User: The target is imidazole glycerol phosphate synthase subunit hisH from Cyanidium caldarium.

Target sequence: MKNIGIINCGMGNLHSVSNAISNIGFNPVIINASKDLVSFACSALVLPGVGSFDLAIDRLEKKNLIEPVKLWIQEDRPFVGICLGLQLLFEGSDEGSKPGLKIFNGYVSQFKHSLVKKVPHMGWNKLYFNRFNTIDNLVPHYFHYDLQPWAYFVHSYYIEPKDCYTFNTTSLTFYGKQKIVSSISYNNILATQFHPEKSGLFGLFILKRFLSSY

Starting nanobody, numbered sequentially along the chain: EVQLVESGGGLVQAGGSLRLFCAASGFTFSSHFMAWLRQAPGKRREWVAMINTGGYTDYADSVKDRFTISRDNAKNTVSLQMNSLKPEDTAIYFCAAEVWFTGSDFYTDYWGQGTQVTVSS

This is the structural model for those sequences.
Amino acid sequence: MKNIGIINCGMGNLHSVSNAISNIGFNPVIINASKDLVSFACSALVLPGVGSFDLAIDRLEKKNLIEPVKLWIQEDRPFVGICLGLQLLFEGSDEGSKPGLKIFNGYVSQFKHSLVKKVPHMGWNKLYFNRFNTIDNLVPHYFHYDLQPWAYFVHSYYIEPKDCYTFNTTSLTFYGKQKIVSSISYNNILATQFHPEKSGLFGLFILKRFLSSY
Amino acid sequence: EVQLVESGGGLVQAGGSLRLFCAASGFTFSSHFMAWLRQAPGKRREWVAMINTGGYTDYADSVKDRFTISRDNAKNTVSLQMNSLKPEDTAIYFCAAEVWFTGSDFYTDYWGQGTQVTVSS
Repeated sequence: MKNIGIINCGMGNLHSVSNAISNIGFNPVIINASKDLVSFACSALVLPGVGSFDLAIDRLEKKNLIEPVKLWIQEDRPFVGICLGLQLLFEGSDEGSKPGLKIFNGYVSQFKHSLVKKVPHMGWNKLYFNRFNTIDNLVPHYFHYDLQPWAYFVHSYYIEPKDCYTFNTTSLTFYGKQKIVSSISYNNILATQFHPEKSGLFGLFILKRFLSSY
Repeated sequence: EVQLVESGGGLVQAGGSLRLFCAASGFTFSSHFMAWLRQAPGKRREWVAMINTGGYTDYADSVKDRFTISRDNAKNTVSLQMNSLKPEDTAIYFCAAEVWFTGSDFYTDYWGQGTQVTVSS
């Protein structure tokens, strides 16, 4: 059974992510320090989170996890970012003043009231997929013909990528008049604005397909 | 700033062939999936063919084996070779950049003005 490291940035409910990982046949282990990455021999990392961008960065810094996470990604090892974990991959956020992990070019922006009626974006919403999705050619095909894919969202900020050359946009979602990049991939990175651990069979299927490829 | 300009449409007899062209500008063409859509009178716009950045293609069932999409990244063009045309292929054909699907529905940020294809029986 493969160990999947769940990074504890002190934010959000790690229980839901752990349960999802267990339910799809992997062993979730909590990463509190860089030594945990070595001692558990993790086959993949998950960076979950909700809430404050700056607080998450501060807590990762305090745990000395910033550079180990960047190195993990630089070495092209399997990585999943969920909600805040997607946002932390970018340069920074309107929510705060601290730099993100700067894996990708782009910025995290606040919803504009001229485009959306309520903040946060909370609840189930549709995903739009490109039929040539790069994570797994079966994923877009399966969801186009068996299910209209819906996922669970809870966020007040959204990514605005600067350059699509460095990663693939794997899904879009519309909230009011705002177009949202709802998931991305690059090499062995999967990152979603939605919560796959709270998105029913669709969410579990995505996690299982991605983590089983390694 | 994105522009997609279609050409090559016209009137053709059933069983004939046409080749459509699309000239693209205002974005990095080689980094985007391209597609052809069509809309017949009184019908919803439908997807016809797609081609990804690496040249992999996909087709709607109604045109598979009759139509061929291709791209030229050096010239920023995409084309659609249409063979064995049928009267039901009569439509305005649109070039599109990036087409996204949810079930049978789709979305695209950019599509051109279109070029008319009319297939007479």

Advisor: All structures and binding outcomes discussed here are computed predictions, not measurements.

User: The binder's S31 in CDR1 rests against target Y165, and its M50 in CDR2 against target R131 and F132. What happens to binding with S31L and M50S?

Advisor: Predicted binding is roughly unchanged. L31 touches target D163 instead, and binder H32 gains a hydrogen bond to it. S50 reaches only target F132, while binder F33 and V99 each lose a contact. Gains and losses may cancel, and the starting design remains the running best.

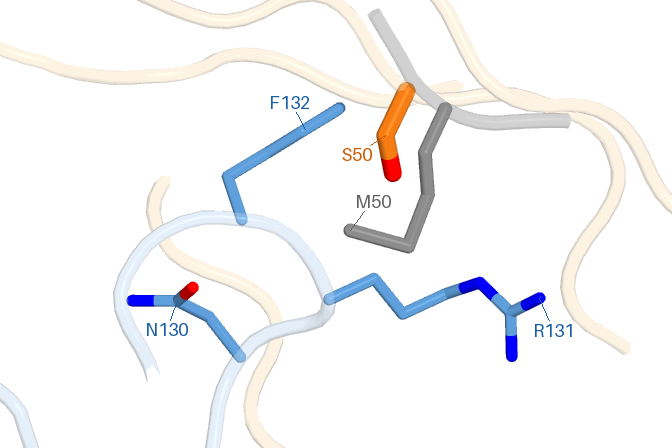
M50S beside target N130, R131 and F132, with the old side chain gray, the new one orange and target residues blue. Here and below, any dashes link polar atoms that lie close in one sampled model; the text goes by what most predictions agree on, which may be fewer bonds.

User: In CDR3, E98 grazes target N130 and D105 has no steady partner. E98Q with D105E: keep or toss?

Advisor: Either, as modelled binding is about the same, so neither is carried forward. Q98 makes no lasting contact. E105 forms a salt bridge with target K126 and a hydrogen bond to target Q148, which may only just repay the cost of shedding water.

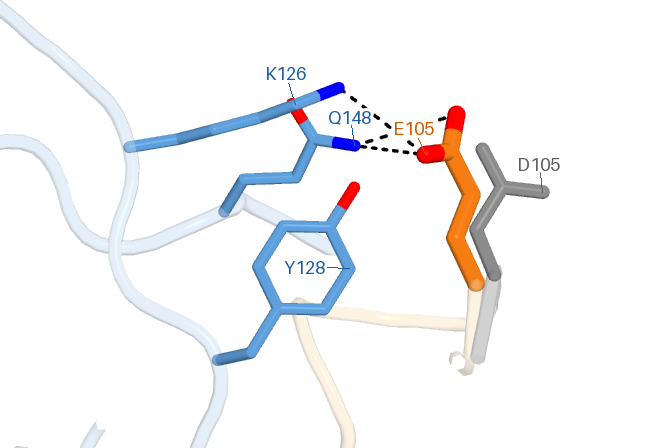
D105E with target K126, Y128 and Q148.

User: The binder's S104, like D105, lacks a steady target contact. Is complex formation favoured or disfavoured by S104D with D105E?

Advisor: Neither, in the prediction, and the running best stands. E105 again pairs with target K126, D104 finds no partner, and binder V99 loses its backbone hydrogen bond to target N130. The salt bridge again seems insufficient.

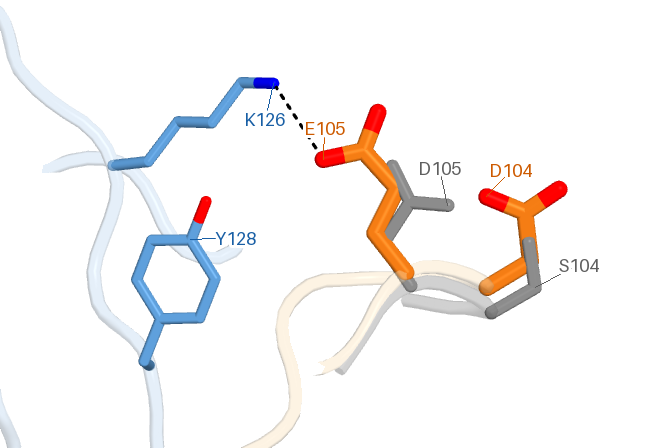
S104D and D105E with target K126 and Y128.

User: At those same two unengaged positions, what's the likely effect of S104K with D105E?

Advisor: A predicted gain in binding, making this variant the running best. K104 lies against target D146, and E105 bridges to target K126. Only position 104 differs from the previous variant, so in this background lysine plausibly suits the acidic D146 better than aspartate does.

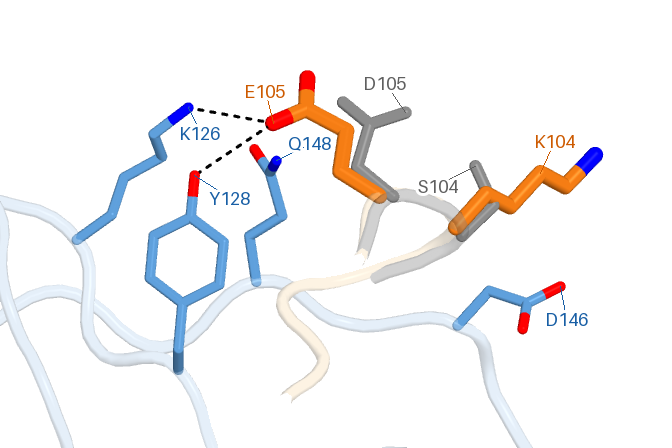
S104K and D105E with target K126, Y128, D146 and Q148.

User: Binder W100 sits against target Y128, F129, N130, T169, S171 and L172, and E105 pairs with target K126. Binder I51 brushes target F132, and H32 has no steady contact. What happens if we go with H32M, I51Y, W100T and E105H?

Advisor: Predicted binding gets far weaker, and all four are dropped. The binder cannot be placed reliably, so there are no new contacts to read. Threonine could hardly cover the surface that tryptophan does, making W100T the main suspect, but this variant does not isolate it.

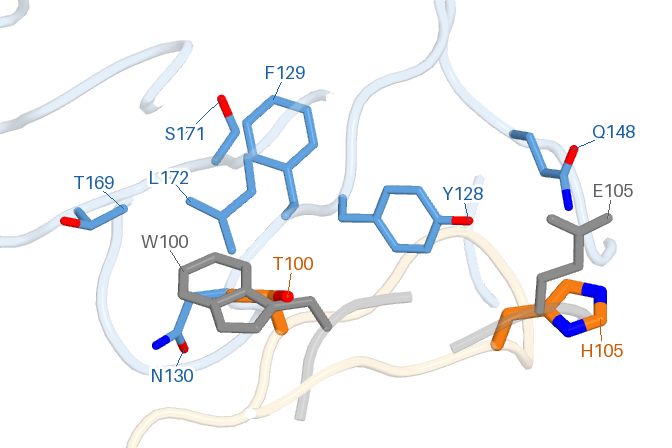
W100T and E105H with target Y128, F129, N130, Q148 and L172.

User: Binder D58 pairs with target R131 and touches F132. Binder F101 shares a backbone hydrogen bond with target F129 and touches R131 and F143, while binder Y107 meets target Y128, F174 and K179. Binder H32 and E105 are as before. H32W, D58F, F101W, E105K and Y107W: keep or toss?

Advisor: Toss; computed binding worsens greatly, and no trustworthy bound arrangement emerges. Removing the acids from salt bridges while adding bulky rings could spoil both charge pairing and fit, though no single mutation can be blamed.

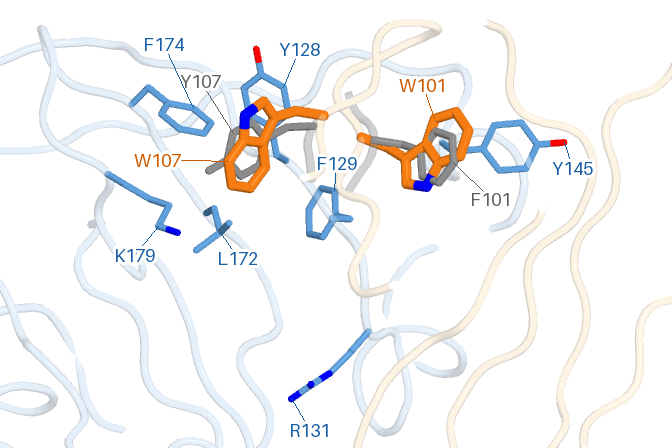
F101W and Y107W with target Y128, F129, R131, F174 and K179.

User: In the running best, S31 and A97 have no steady contact, Y56 skims target F132, K104 touches target D146, and E105 pairs with target K126. Do S31D, Y56E, A97T, K104D and E105D favour or disfavour the complex?

Advisor: They are predicted to favour it, giving a new running best with position 105 back to its original aspartate. D31 rests on target Y165 and E56 on target F132. T97, D104 and D105 have no steady partners, and binder G103 loses a backbone hydrogen bond to target L147. These contacts do not clearly explain the gain, which belongs to the set as a whole.

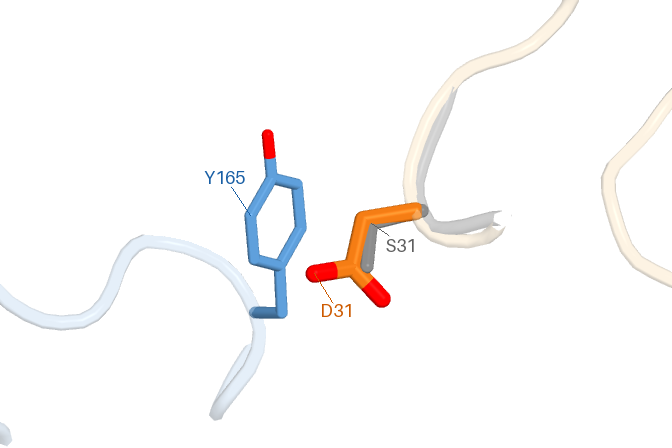
S31D near target Y165, with the old binder laid onto the new pose.

User: Neither framework D65 nor CDR3's D104 holds a target contact. What's the likely effect of D65G with D104K?

Advisor: No real change is expected, so the running best stays. K104 touches target D146 again, binder G103 regains its bond to target L147, and binder D31 adds a backbone hydrogen bond to target Y165. Binder Y107, however, leaves target K179. Any benefit of K104 apparently depends on the surrounding sequence.

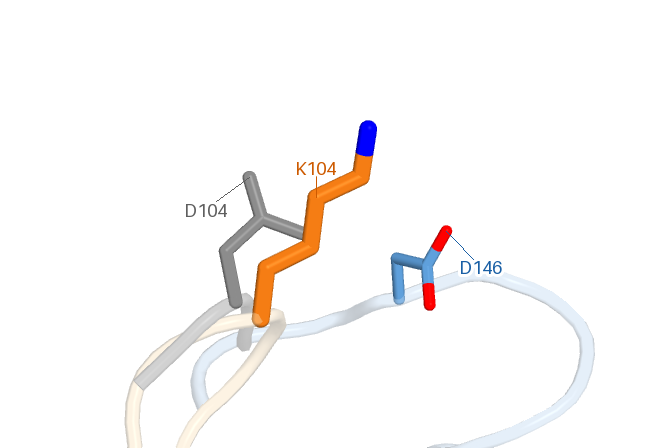
D104K with target D146.

User: Binder D31 leans on target Y165, while D104 and D105 are unengaged. What happens to binding with D31S, D104K and D105E?

Advisor: Nothing much in the prediction, and they are not retained. S31 only brushes target Y165, while K104 and E105 recover target D146 and K126. This variant differs from the previous running best only by Y56E and A97T, which suggests that one or both contributed to the gain over it.

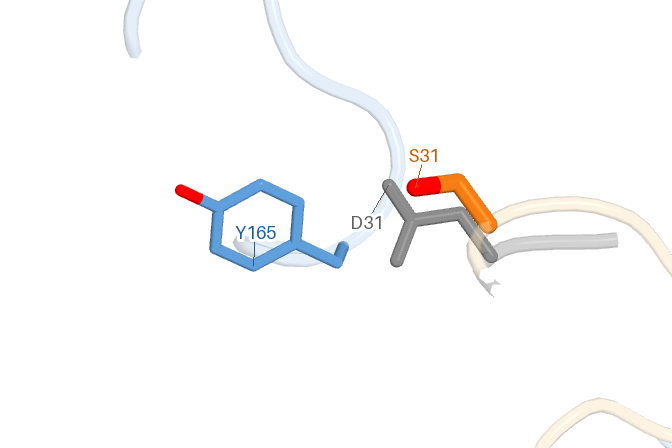
D31S with target Y165.

User: D109 in CDR3 forms a salt bridge with target K179. D109E: keep or toss?

Advisor: Either; predicted binding is essentially unaffected, and D109 stays. E109 makes the same salt bridge, although binder Y107 loses touch with that lysine. The charge probably matters more here than the length of the side chain.

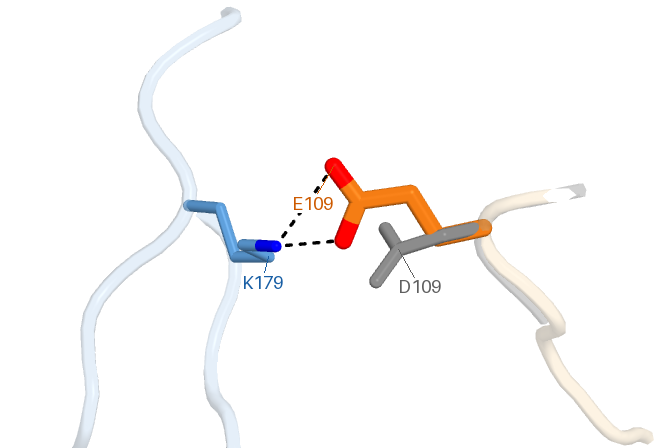
D109E with target K179.

User: T102 in CDR3 hydrogen-bonds to the backbone of target L127 and touches target Y128. Is complex formation favoured or disfavoured by T102Y?

Advisor: Favoured, by prediction, and this becomes the running best. Y102 nestles against target K126, Y128, Q148, P149 and W150, with hydrogen bonds to W150 and the Q148 backbone. Its ring likely fills space that threonine cannot reach while its hydroxyl finds polar partners. That seems to outweigh losing the bond to target L127 and binder Y107's contact with target Y128.

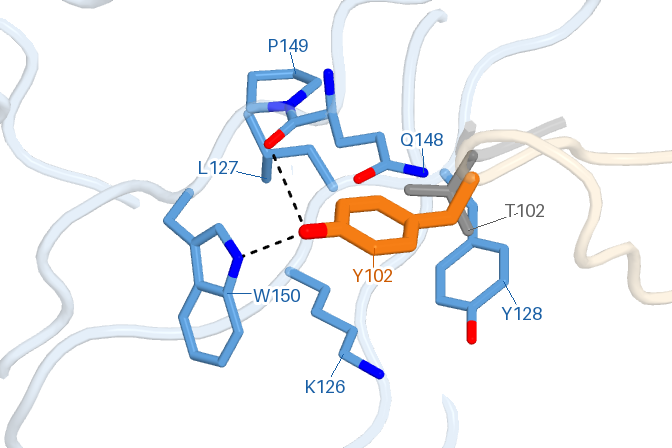
T102Y with target K126, L127, Y128, Q148, P149 and W150.

User: D58 in CDR2 makes a salt bridge with target R131 and lies against target F132. What's the likely effect of D58Y?

Advisor: A large predicted loss in binding, so D58 stays. Y58 touches target F132 and hydrogen-bonds to its backbone, and binder W47, E56 and W100 gain contacts. But the salt bridge is gone, binder W47 and M50 both lose target R131, and binder F33 loses target F132. The aspartate probably holds the arginine against the binder, a role the new contacts cannot replace.

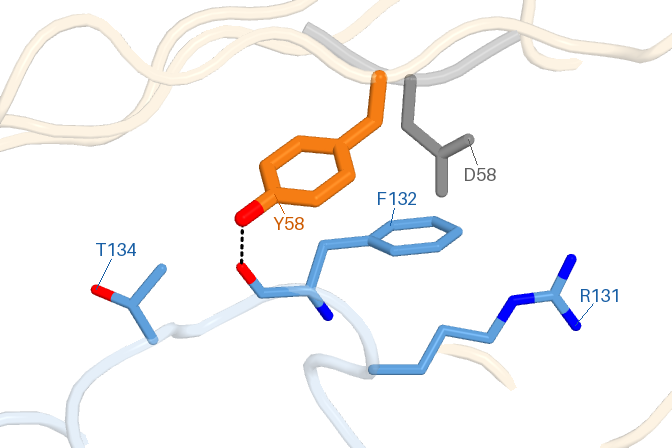
D58Y with target R131, F132 and T134.

User: F101 in CDR3 bonds backbone to backbone with target F129 and touches target R131 and F143. What happens if we go with F101T?

Advisor: Modelled binding is roughly unchanged, and F101 is retained. T101 keeps the backbone bond but gives up the packing. Binder D105 now touches target Y128, and binder V99 loses its bond to target N130. The backbone may matter more than the ring at this position.

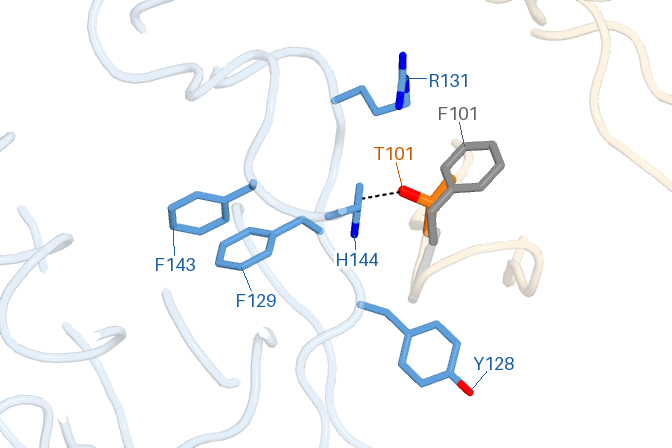
F101T with target Y128, F129, R131, F143 and H144.

User: Binder Y102 contacts target K126, Y128 and Q148 through W150, while binder D104 has no steady partner. Y102T with D104K: keep or toss?

Advisor: Toss; predicted binding worsens. T102 returns to target L127 and Y128, K104 touches target D146, and binder Y107 trades target L172 for Y128. Since D104K appeared in neutral variants earlier, losing the tyrosine is the likely cause.

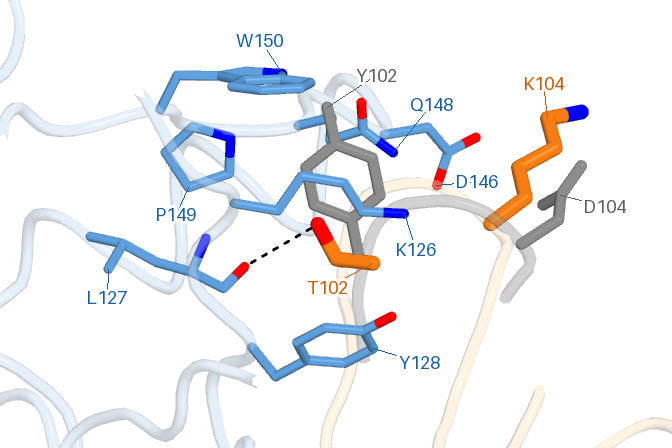
Y102T and D104K with target K126, L127, Y128, D146, Q148, P149 and W150.

User: Which design is best overall?

Advisor: The one carrying S31D, Y56E, A97T, T102Y and S104D. It is predicted to bind far better than the start, with a confidently modelled interface.

Final sequence: EVQLVESGGGLVQAGGSLRLFCAASGFTFSDHFMAWLRQAPGKRREWVAMINTGGETDYADSVKDRFTISRDNAKNTVSLQMNSLKPEDTAIYFCATEVWFYGDDFYTDYWGQGTQVTVSS

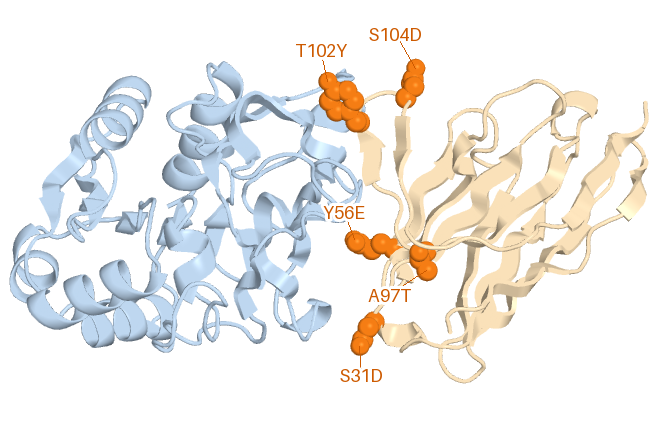
The whole final complex, with the target pale blue, the binder pale orange and side chains that differ from the start as orange spheres.

User: What does this target want from a binder?

Advisor: The predictions favour a CDR3 running along the target strand from K126 to F129. That means tyrosine at binder position 102, reaching target Q148 through W150, and a backbone hydrogen bond from position 101, where either phenylalanine or threonine serves. The binder's aromatic W100 and Y107 cover the surface around target L172, though neither is tested alone.

They also favour aspartate at binder position 58 to pair with target R131, with binder F33, W47, M50 and N52 gathered around that arginine and its neighbour F132. Either acid at binder position 109 suits target K179. E56 and T97 are worth keeping together, while binder positions 31, 104 and 105 accept several residues.

The changes to avoid, on these predictions, are replacing D58 with an aromatic, shrinking Y102 to threonine and, less certainly, shrinking W100 or adding several bulky rings at once.